Biochemist: A phenylalanine beside an arginine stands out at this site on the target, a class II aldolase/adducin N-terminal domain-containing protein from Pseudomonadota.

The target sequence: MTSTEQTCRAELVLANHILANAGVLDAFGHVSVRHPDRDGHFLLSQSKAPELVQADDILEYDADAVPVDGVGRPQYSERFIHSEIYRARPDVLAICHHHSPSVMPFCVAGLPVVPVYQHGALIGRHVPMWDSRDEFGDTNLLVTNGAQGASLARALGSASMVLMRHHGATVVGLRLKEMVFRAVAACKNAEYQYRAMALGPVHGLTAGEIEMAAKVPPAAVDRAWDLWARDA

The starting 82-residue minibinder: NQPLRDMLAFYEQEFQIYKEQFGVPEAEAAASIQRVSSKFFERNADKTGITEEELQELLDLLEANEFEKVLELLEELVEKYS

Modelled complex:
């Protein structure tokens, strides 16, 4: 195992803890990163609550979500969310799937999440809604095979976040720390949007504001990460 | 034989997922467990000490959609090589 892979695995453990501490992840949900050295492979923990994930829990998966080392540990049944998005989006290096209480009301009500504050711009102008009924009819709402994962990836398209009808959301990023920052910002944005609806009509950011505010300096992302990792 | 026990544990989970795929067309559910399980068995078989013939039997059962028989054969192999 290379020092680059060791660093990547350690940061993935921290990402699990950071997202759990922030209330993005709870007992469920999961976060992954693309393998730094093996094309098409990704790193994802065995099926475990994110807050409890340790370095020894991180597994390597191939492009079809088949574990490389087969250590007899439980697998996330929804690992195909990760494998199929990585297949469709070569630019994506990190993925989080979650059921955050801030975002779930929009998934239930069928309402769009829109950027309403500065860091909310990171979710982009349009956050698509994936509805498993479109291709699969009534299901248990889980994404447990490649066909379901590919359908979700198509709904995500080029976006940075997708809502999943009655289920949760998936957030992607071009690197791990950026994705974690986006996931936290998206949840704050959804909370602000929800609370603002009680005050009256909600006015989102303009297209120009979204374009400009989405250019968050890497130093700001690193500053947030450094704080969050200290307590993780 | 921990590698063989690991193969059994992996398949048990995949078979449980297969049985629980409500609303998914049977052909898609079967293709999923077939693809994932065959790649895992092929990748790990030489670590387990099973013969090429035993591996081929597992693969043939998968292709025939005999998923419960795959589980039964894995359980037998774990006993055989324990």
């Amino acid at each position: 195992m290379t020092s680059t892979e060791q660093t990547c695995r350690a940061e993935l453990v921290l990402a699990n803890h950071i997202l759990a501490n922030a209330g993005v992840l709870d007992a469920f949900g999961h976060v992954s990163v693309r393998h730094p050295d093996r094309d098409g492979h990704f790193l994802l923990s065995q099926s475990k609550a994110p807050e409890l994930v340790q370095a020894d829990d991180i597994l390597e998966y191939d492009a079809d979500a088949v574990p490389v080392d087969g250590v007899g540990r439980p697998q996330y049944s929804e690992r195909f969310i990760h494998s199929e998005i990585y297949r469709a989006r070569p630019d994506v290096l990190a993925i989080c799937h979650h059921h955050s209480p801030s975002v779930m009301p929009f998934c239930v009500a069928g309402l769009p999440v829109v950027p309403v504050y500065q860091h909310g711009a990171l979710i982009g102008r349009h956050v698509p809604m994936w509805d498993s009924r479109d291709e699969f009819g009534d299901t248990n709402l889980l994404v447990t095979n490649g066909a379901q994962g590919a359908s979700l990836a198509r709904a995500l398209g080029s976006a940075s976040m997708v809502l999943m009808r009655h289920h949760g959301a998936t957030v992607v990023g071009l690197r791990l720390k950026e994705m974690v920052f986006r996931a936290v910002a998206a949840c704050k944005n959804a909370e602000y949007q929800y609370r603002a609806m009680a005050l009256g009509p909600v006015h989102g950011l303009t297209a120009g504001e979204i374009e400009m505010a989405a250019k968050v300096p890497p130093a700001a992302v690193d500053r947030a990460w450094d704080l969050w990792a200290r307590d993780a | 034989n921990q590698p063989l026990r690991d193969m059994l544990a992996f398949y048990e989970q995949e078979f449980q997922i297969y049985k629980e795929q409500f609303g998914v067309p049977e052909a898609e559910a079967a293709a999923s467990i077939q693809r994932v399980s065959s790649k895992f068995f092929e990748r790990n078989a030489d670590k387990t000490g099973i013969t090429e013939e035993e591996l081929q039997e597992l693969l043939d059962l998968l292709e025939a959609n005999e998923f419960e028989k795959v589980l039964e054969l894995l359980e037998e192999l774990v006993e055989k090589y324990s």

Structural biologist: That is the target's Phe80, next to Arg79, and the binder meets the site mainly with two helices. All structures and effects on binding here are computed, not measured. Each variant is compared with the parent, the best design so far.

Biochemist: Does R43F, in the binder's second helix, gain or lose affinity?

Structural biologist: It loses predicted affinity. Arg43 forms a salt bridge with the target's Asp62, hydrogen-bonds to the Pro67 backbone and touches Val68. Phenylalanine can make neither polar interaction, which may be why no reliable binding mode emerges.

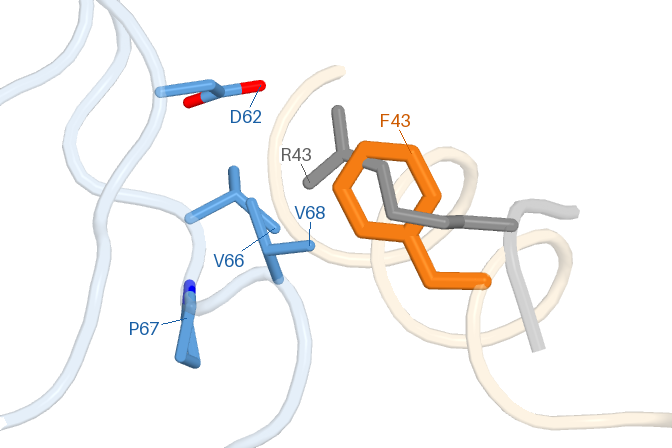
R43F near the target's Asp62, Val66, Pro67 and Val68, with the old side chain gray, the new one orange and target residues blue. Only one of the repeated predictions is pictured each time, with dashes for its possible hydrogen bonds; a bond that most other predictions lack is treated as absent in the text.

Biochemist: Is N65G a better binder than the parent?

Structural biologist: They are predicted to be on par. Neither residue at this binder loop position keeps steady contact with the target. Elsewhere, the binder's Glu20 and Gln21 each lose a hydrogen bond, at no evident cost.

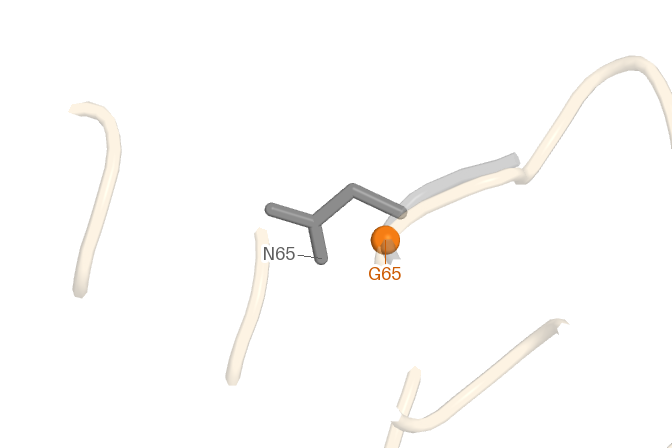
N65G, with no target residue near enough to draw.

Biochemist: Would F10M, in the first helix, leave binding unaffected?

Structural biologist: Essentially, in the prediction. Methionine rests against the target's Pro67 and Gln75 as phenylalanine does, suggesting that hydrophobic bulk serves here without an aromatic ring.

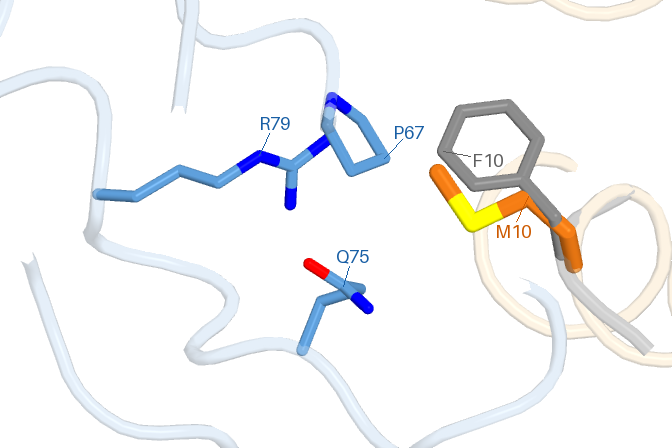
F10M with the target's Pro67, Gln75 and Arg79.

Biochemist: Does N65S improve, impair or maintain binding?

Structural biologist: It likely maintains it. Serine has no lasting target contact either, so we keep Asn65.

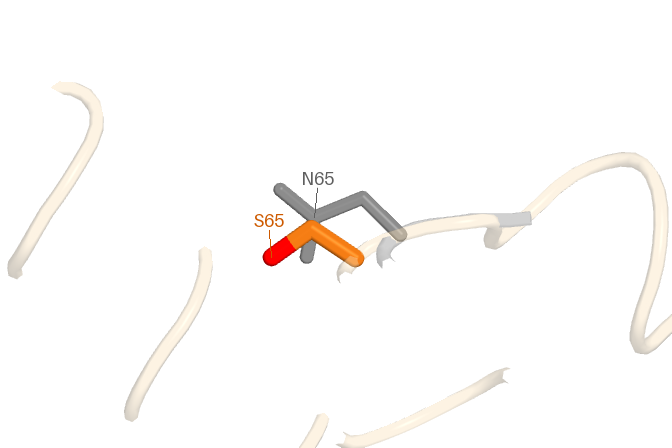
N65S, with no target residue within drawing range.

Biochemist: What does G23M do to affinity?

Structural biologist: Predicted affinity falls. Gly23, in the loop after the binder's first helix, only grazes the target's Phe136 and Asp138, and with methionine the binder cannot be placed convincingly. Perhaps there is no room for a side chain, or the turn needs glycine's flexibility.

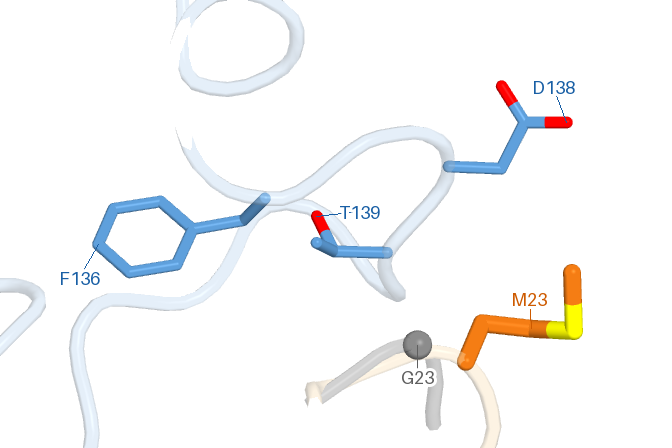
G23M beside the target's Phe136, Asp138 and Thr139.

Biochemist: Does Q21V, in that same loop, outdo the parent?

Structural biologist: No, the predictions are level. Gln21 hydrogen-bonds to the target's Thr144, whereas valine just brushes Thr144, Asn145 and Gln148. New contacts may compensate: the binder's Phe22 backbone bonds to Gln148, and its Val24 meets the target's Phe136.

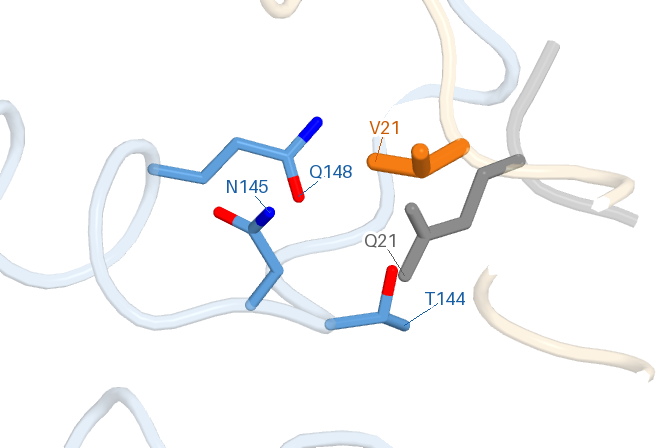
Q21V with the target's Thr144, Asn145 and Gln148.

Biochemist: Is binding indifferent to E28V?

Structural biologist: No, predicted binding rises sharply. Glu28, in the second helix, lies against the target's Ala147, while valine only skims Ala147 and Asn145. Removing a charge with no salt-bridge partner may help, but the contacts don't explain so large a gain. This variant becomes the parent.

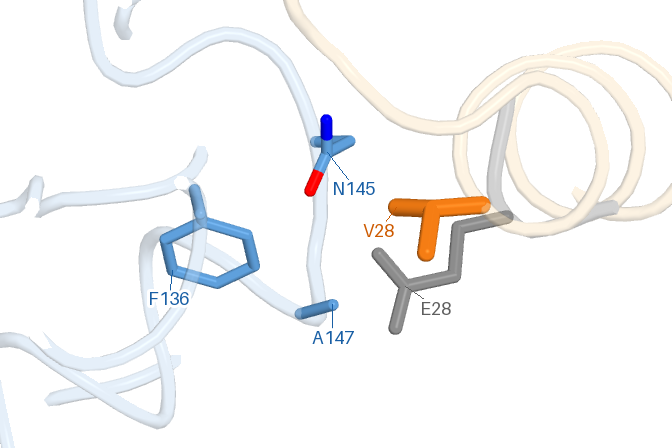
E28V near the target's Phe136, Asn145 and Ala147.

Biochemist: What is your estimate for V36I?

Structural biologist: It likely impairs binding. Val36, in the second helix, nestles against the target's Val66 and Phe80. Isoleucine touches both too, so I can only infer that its extra carbon crowds a snug hydrophobic fit.

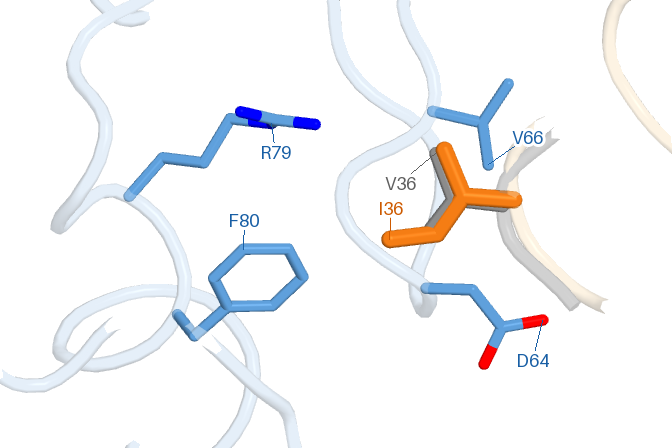
V36I among the target's Asp64, Val66, Arg79 and Phe80.

Biochemist: Does V36L gain or lose affinity?

Structural biologist: It loses a great deal in the prediction. Leucine keeps the target's Phe80 but gives up Val66, although the binder's Ala9 now meets the target's Gly72. Leucine is larger than valine and branches farther out, which seems a poorer match still. Val36 stays.

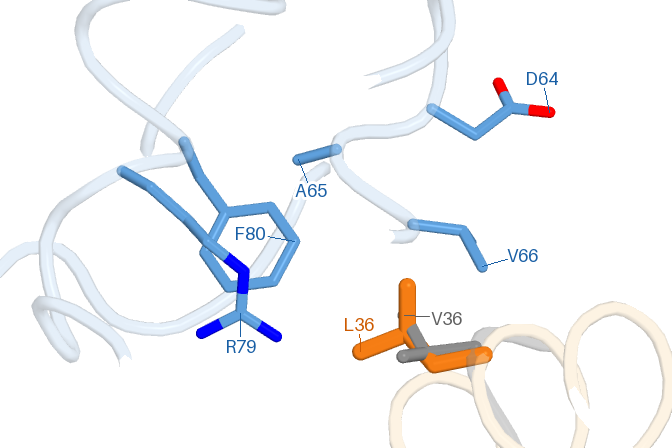
V36L among the target's Asp64, Ala65, Val66, Arg79 and Phe80.

Biochemist: Is S32N a better binder than the parent?

Structural biologist: Yes, it is predicted to be. Ser32, one helical turn before Val36, contacts only the target's Asn145. Asparagine keeps that, reaches Phe80 and hydrogen-bonds to the Gly146 backbone. Its longer reach and amide group plausibly outweigh some contacts lost by the binder's Gln13, Ile17 and Gln21. We carry Asn32 forward alongside Val28.

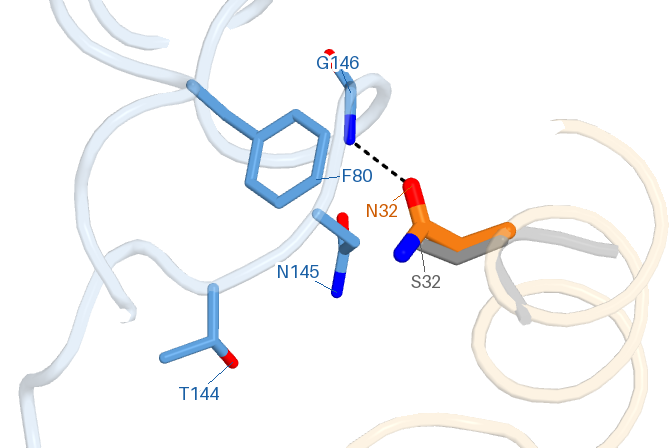
S32N with the target's Phe80, Thr144, Asn145 and Gly146.

Biochemist: Would E14K leave binding unaffected?

Structural biologist: No, predicted binding drops steeply. Glu14, in the first helix, forms a salt bridge with the target's Arg79. Lysine leaves no dependable model of the complex, presumably because attraction turns into repulsion.

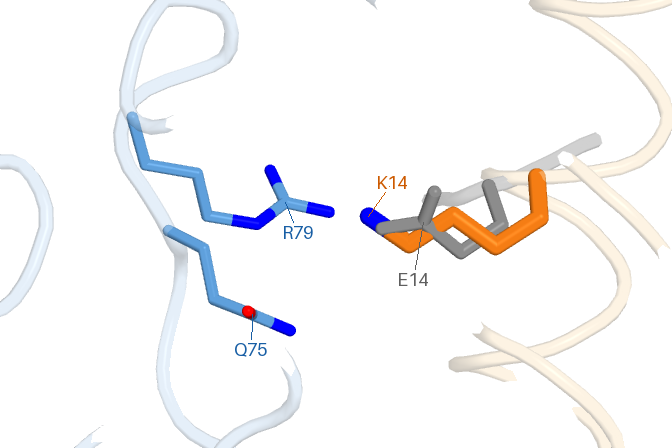
E14K near the target's Gln75 and Arg79.

Biochemist: Does E14R improve, impair or maintain binding?

Structural biologist: It likely impairs it severely. The salt bridge goes, and again the binder finds no credible placement. Both positive residues fare badly, consistent with the target's Arg79 favoring an acidic partner.

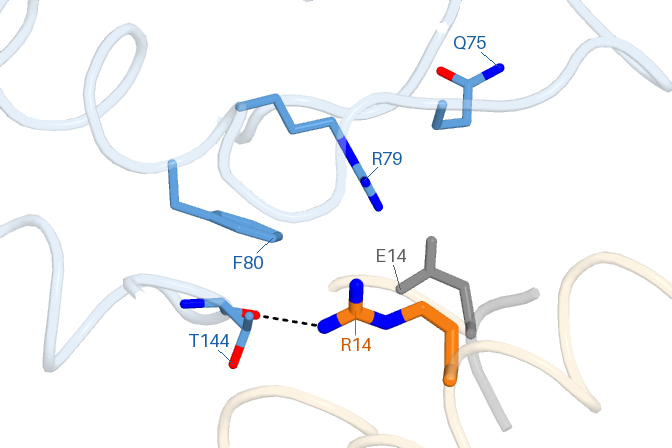
E14R with the target's Gln75, Arg79, Phe80 and Thr144.

Biochemist: Which way does N32F move affinity?

Structural biologist: Far down, by prediction. Asn32 fits against the target's Phe80 and Asn145 and bonds to Gly146, but phenylalanine yields no trustworthy arrangement. The ring cannot make that hydrogen bond and is probably too bulky.

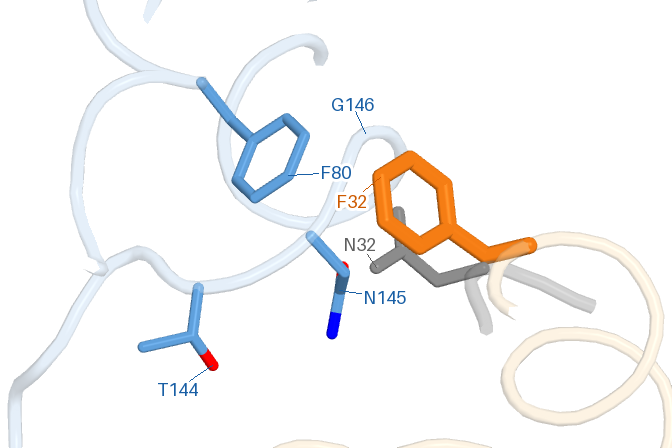
N32F beside the target's Phe80, Thr144, Asn145 and Gly146.

Biochemist: With Asn32 in the parent, does V36I make a better binder?

Structural biologist: No, it is again predicted to be poorer. Isoleucine still touches the target's Val66 and Phe80, and the binder's Gln13 and Ile17 regain some packing, though Gln13 loses a hydrogen bond. The same result in two backgrounds suggests that valine's size suits this spot.

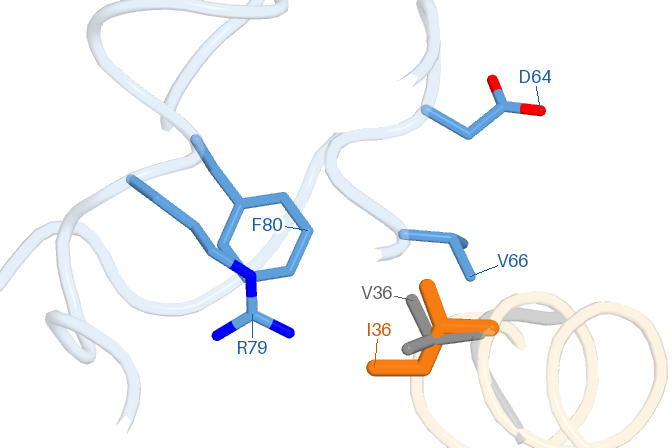
V36I in the Asn32 parent, with the target's Asp64, Val66, Arg79 and Phe80.

Biochemist: Is binding unchanged by D6L?

Structural biologist: No, it is expected to drop. In this parent Asp6, early in the first helix, touches the target's Val71 and Gly72 and hydrogen-bonds to the Gly72 backbone. Leucine keeps only Val71, so this edge apparently prefers a side chain that can bond to the target's loop.

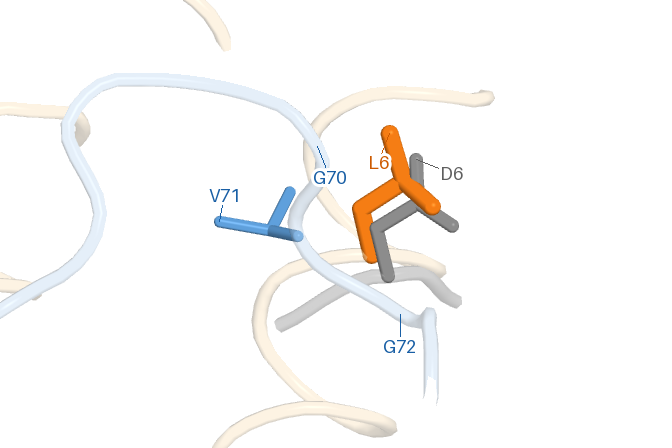
D6L next to the target's Gly70, Val71 and Gly72.

Biochemist: How do you expect F40L to fare?

Structural biologist: It likely improves binding. Phe40, in the second helix, sits on the target's Val66, Pro67 and Gly70. Leucine keeps the first two and trades Gly70 for Val71, while the binder's Ile17 regains the target's Thr144. A smaller aliphatic side chain may settle better among these valines. Leu40 is kept.

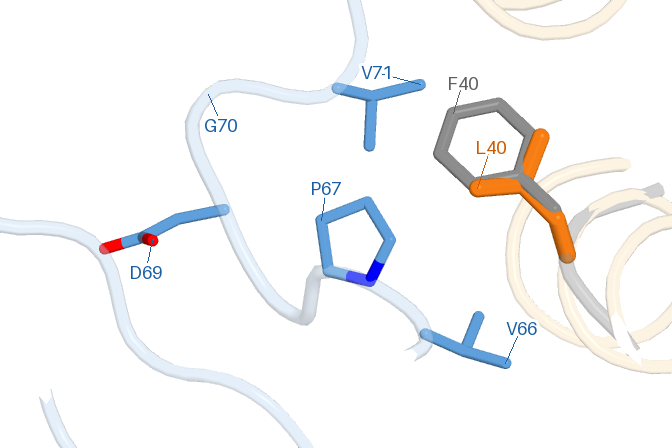
F40L with the target's Val66, Pro67, Asp69, Gly70 and Val71.

Biochemist: Which design is best overall?

Structural biologist: The one combining E28V, S32N and F40L. It is predicted to bind far better than the start, with a confidently modelled interface.

Its sequence: NQPLRDMLAFYEQEFQIYKEQFGVPEAVAAANIQRVSSKLFERNADKTGITEEELQELLDLLEANEFEKVLELLEELVEKYS

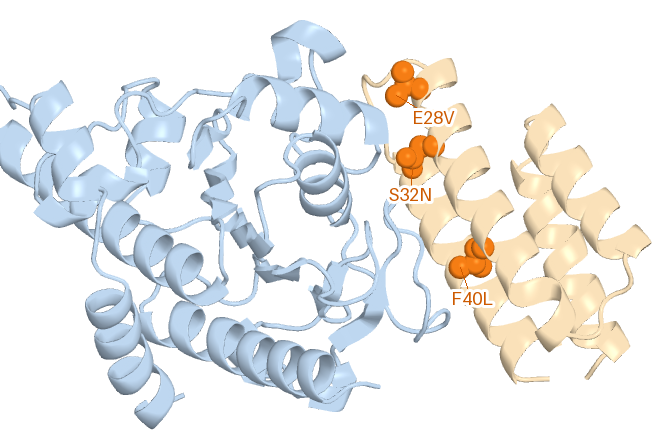
The final complex, with the target pale blue, the binder pale orange and side chains that differ from the start as orange spheres.

Biochemist: So what does this target want from a binder?

Structural biologist: The predictions favor a closely fitted hydrophobic center: the binder's Val36 against the target's Val66 and Phe80, Leu40 against Val66, Pro67 and Val71, and phenylalanine or methionine at binder position 10 over Pro67.

Around it they favor matched polar partners, with the binder's Glu14 facing the target's Arg79, Arg43 facing Asp62, Asn32 bonding to the Gly146 backbone and Asp6 beside Gly72. Valine is preferred to glutamate at binder position 28, while positions 21 and 65 tolerate the changes tried.

They disfavor positive charge at binder position 14, phenylalanine at 32 or 43, leucine at 6, methionine in place of Gly23, and enlarging Val36 by even one carbon.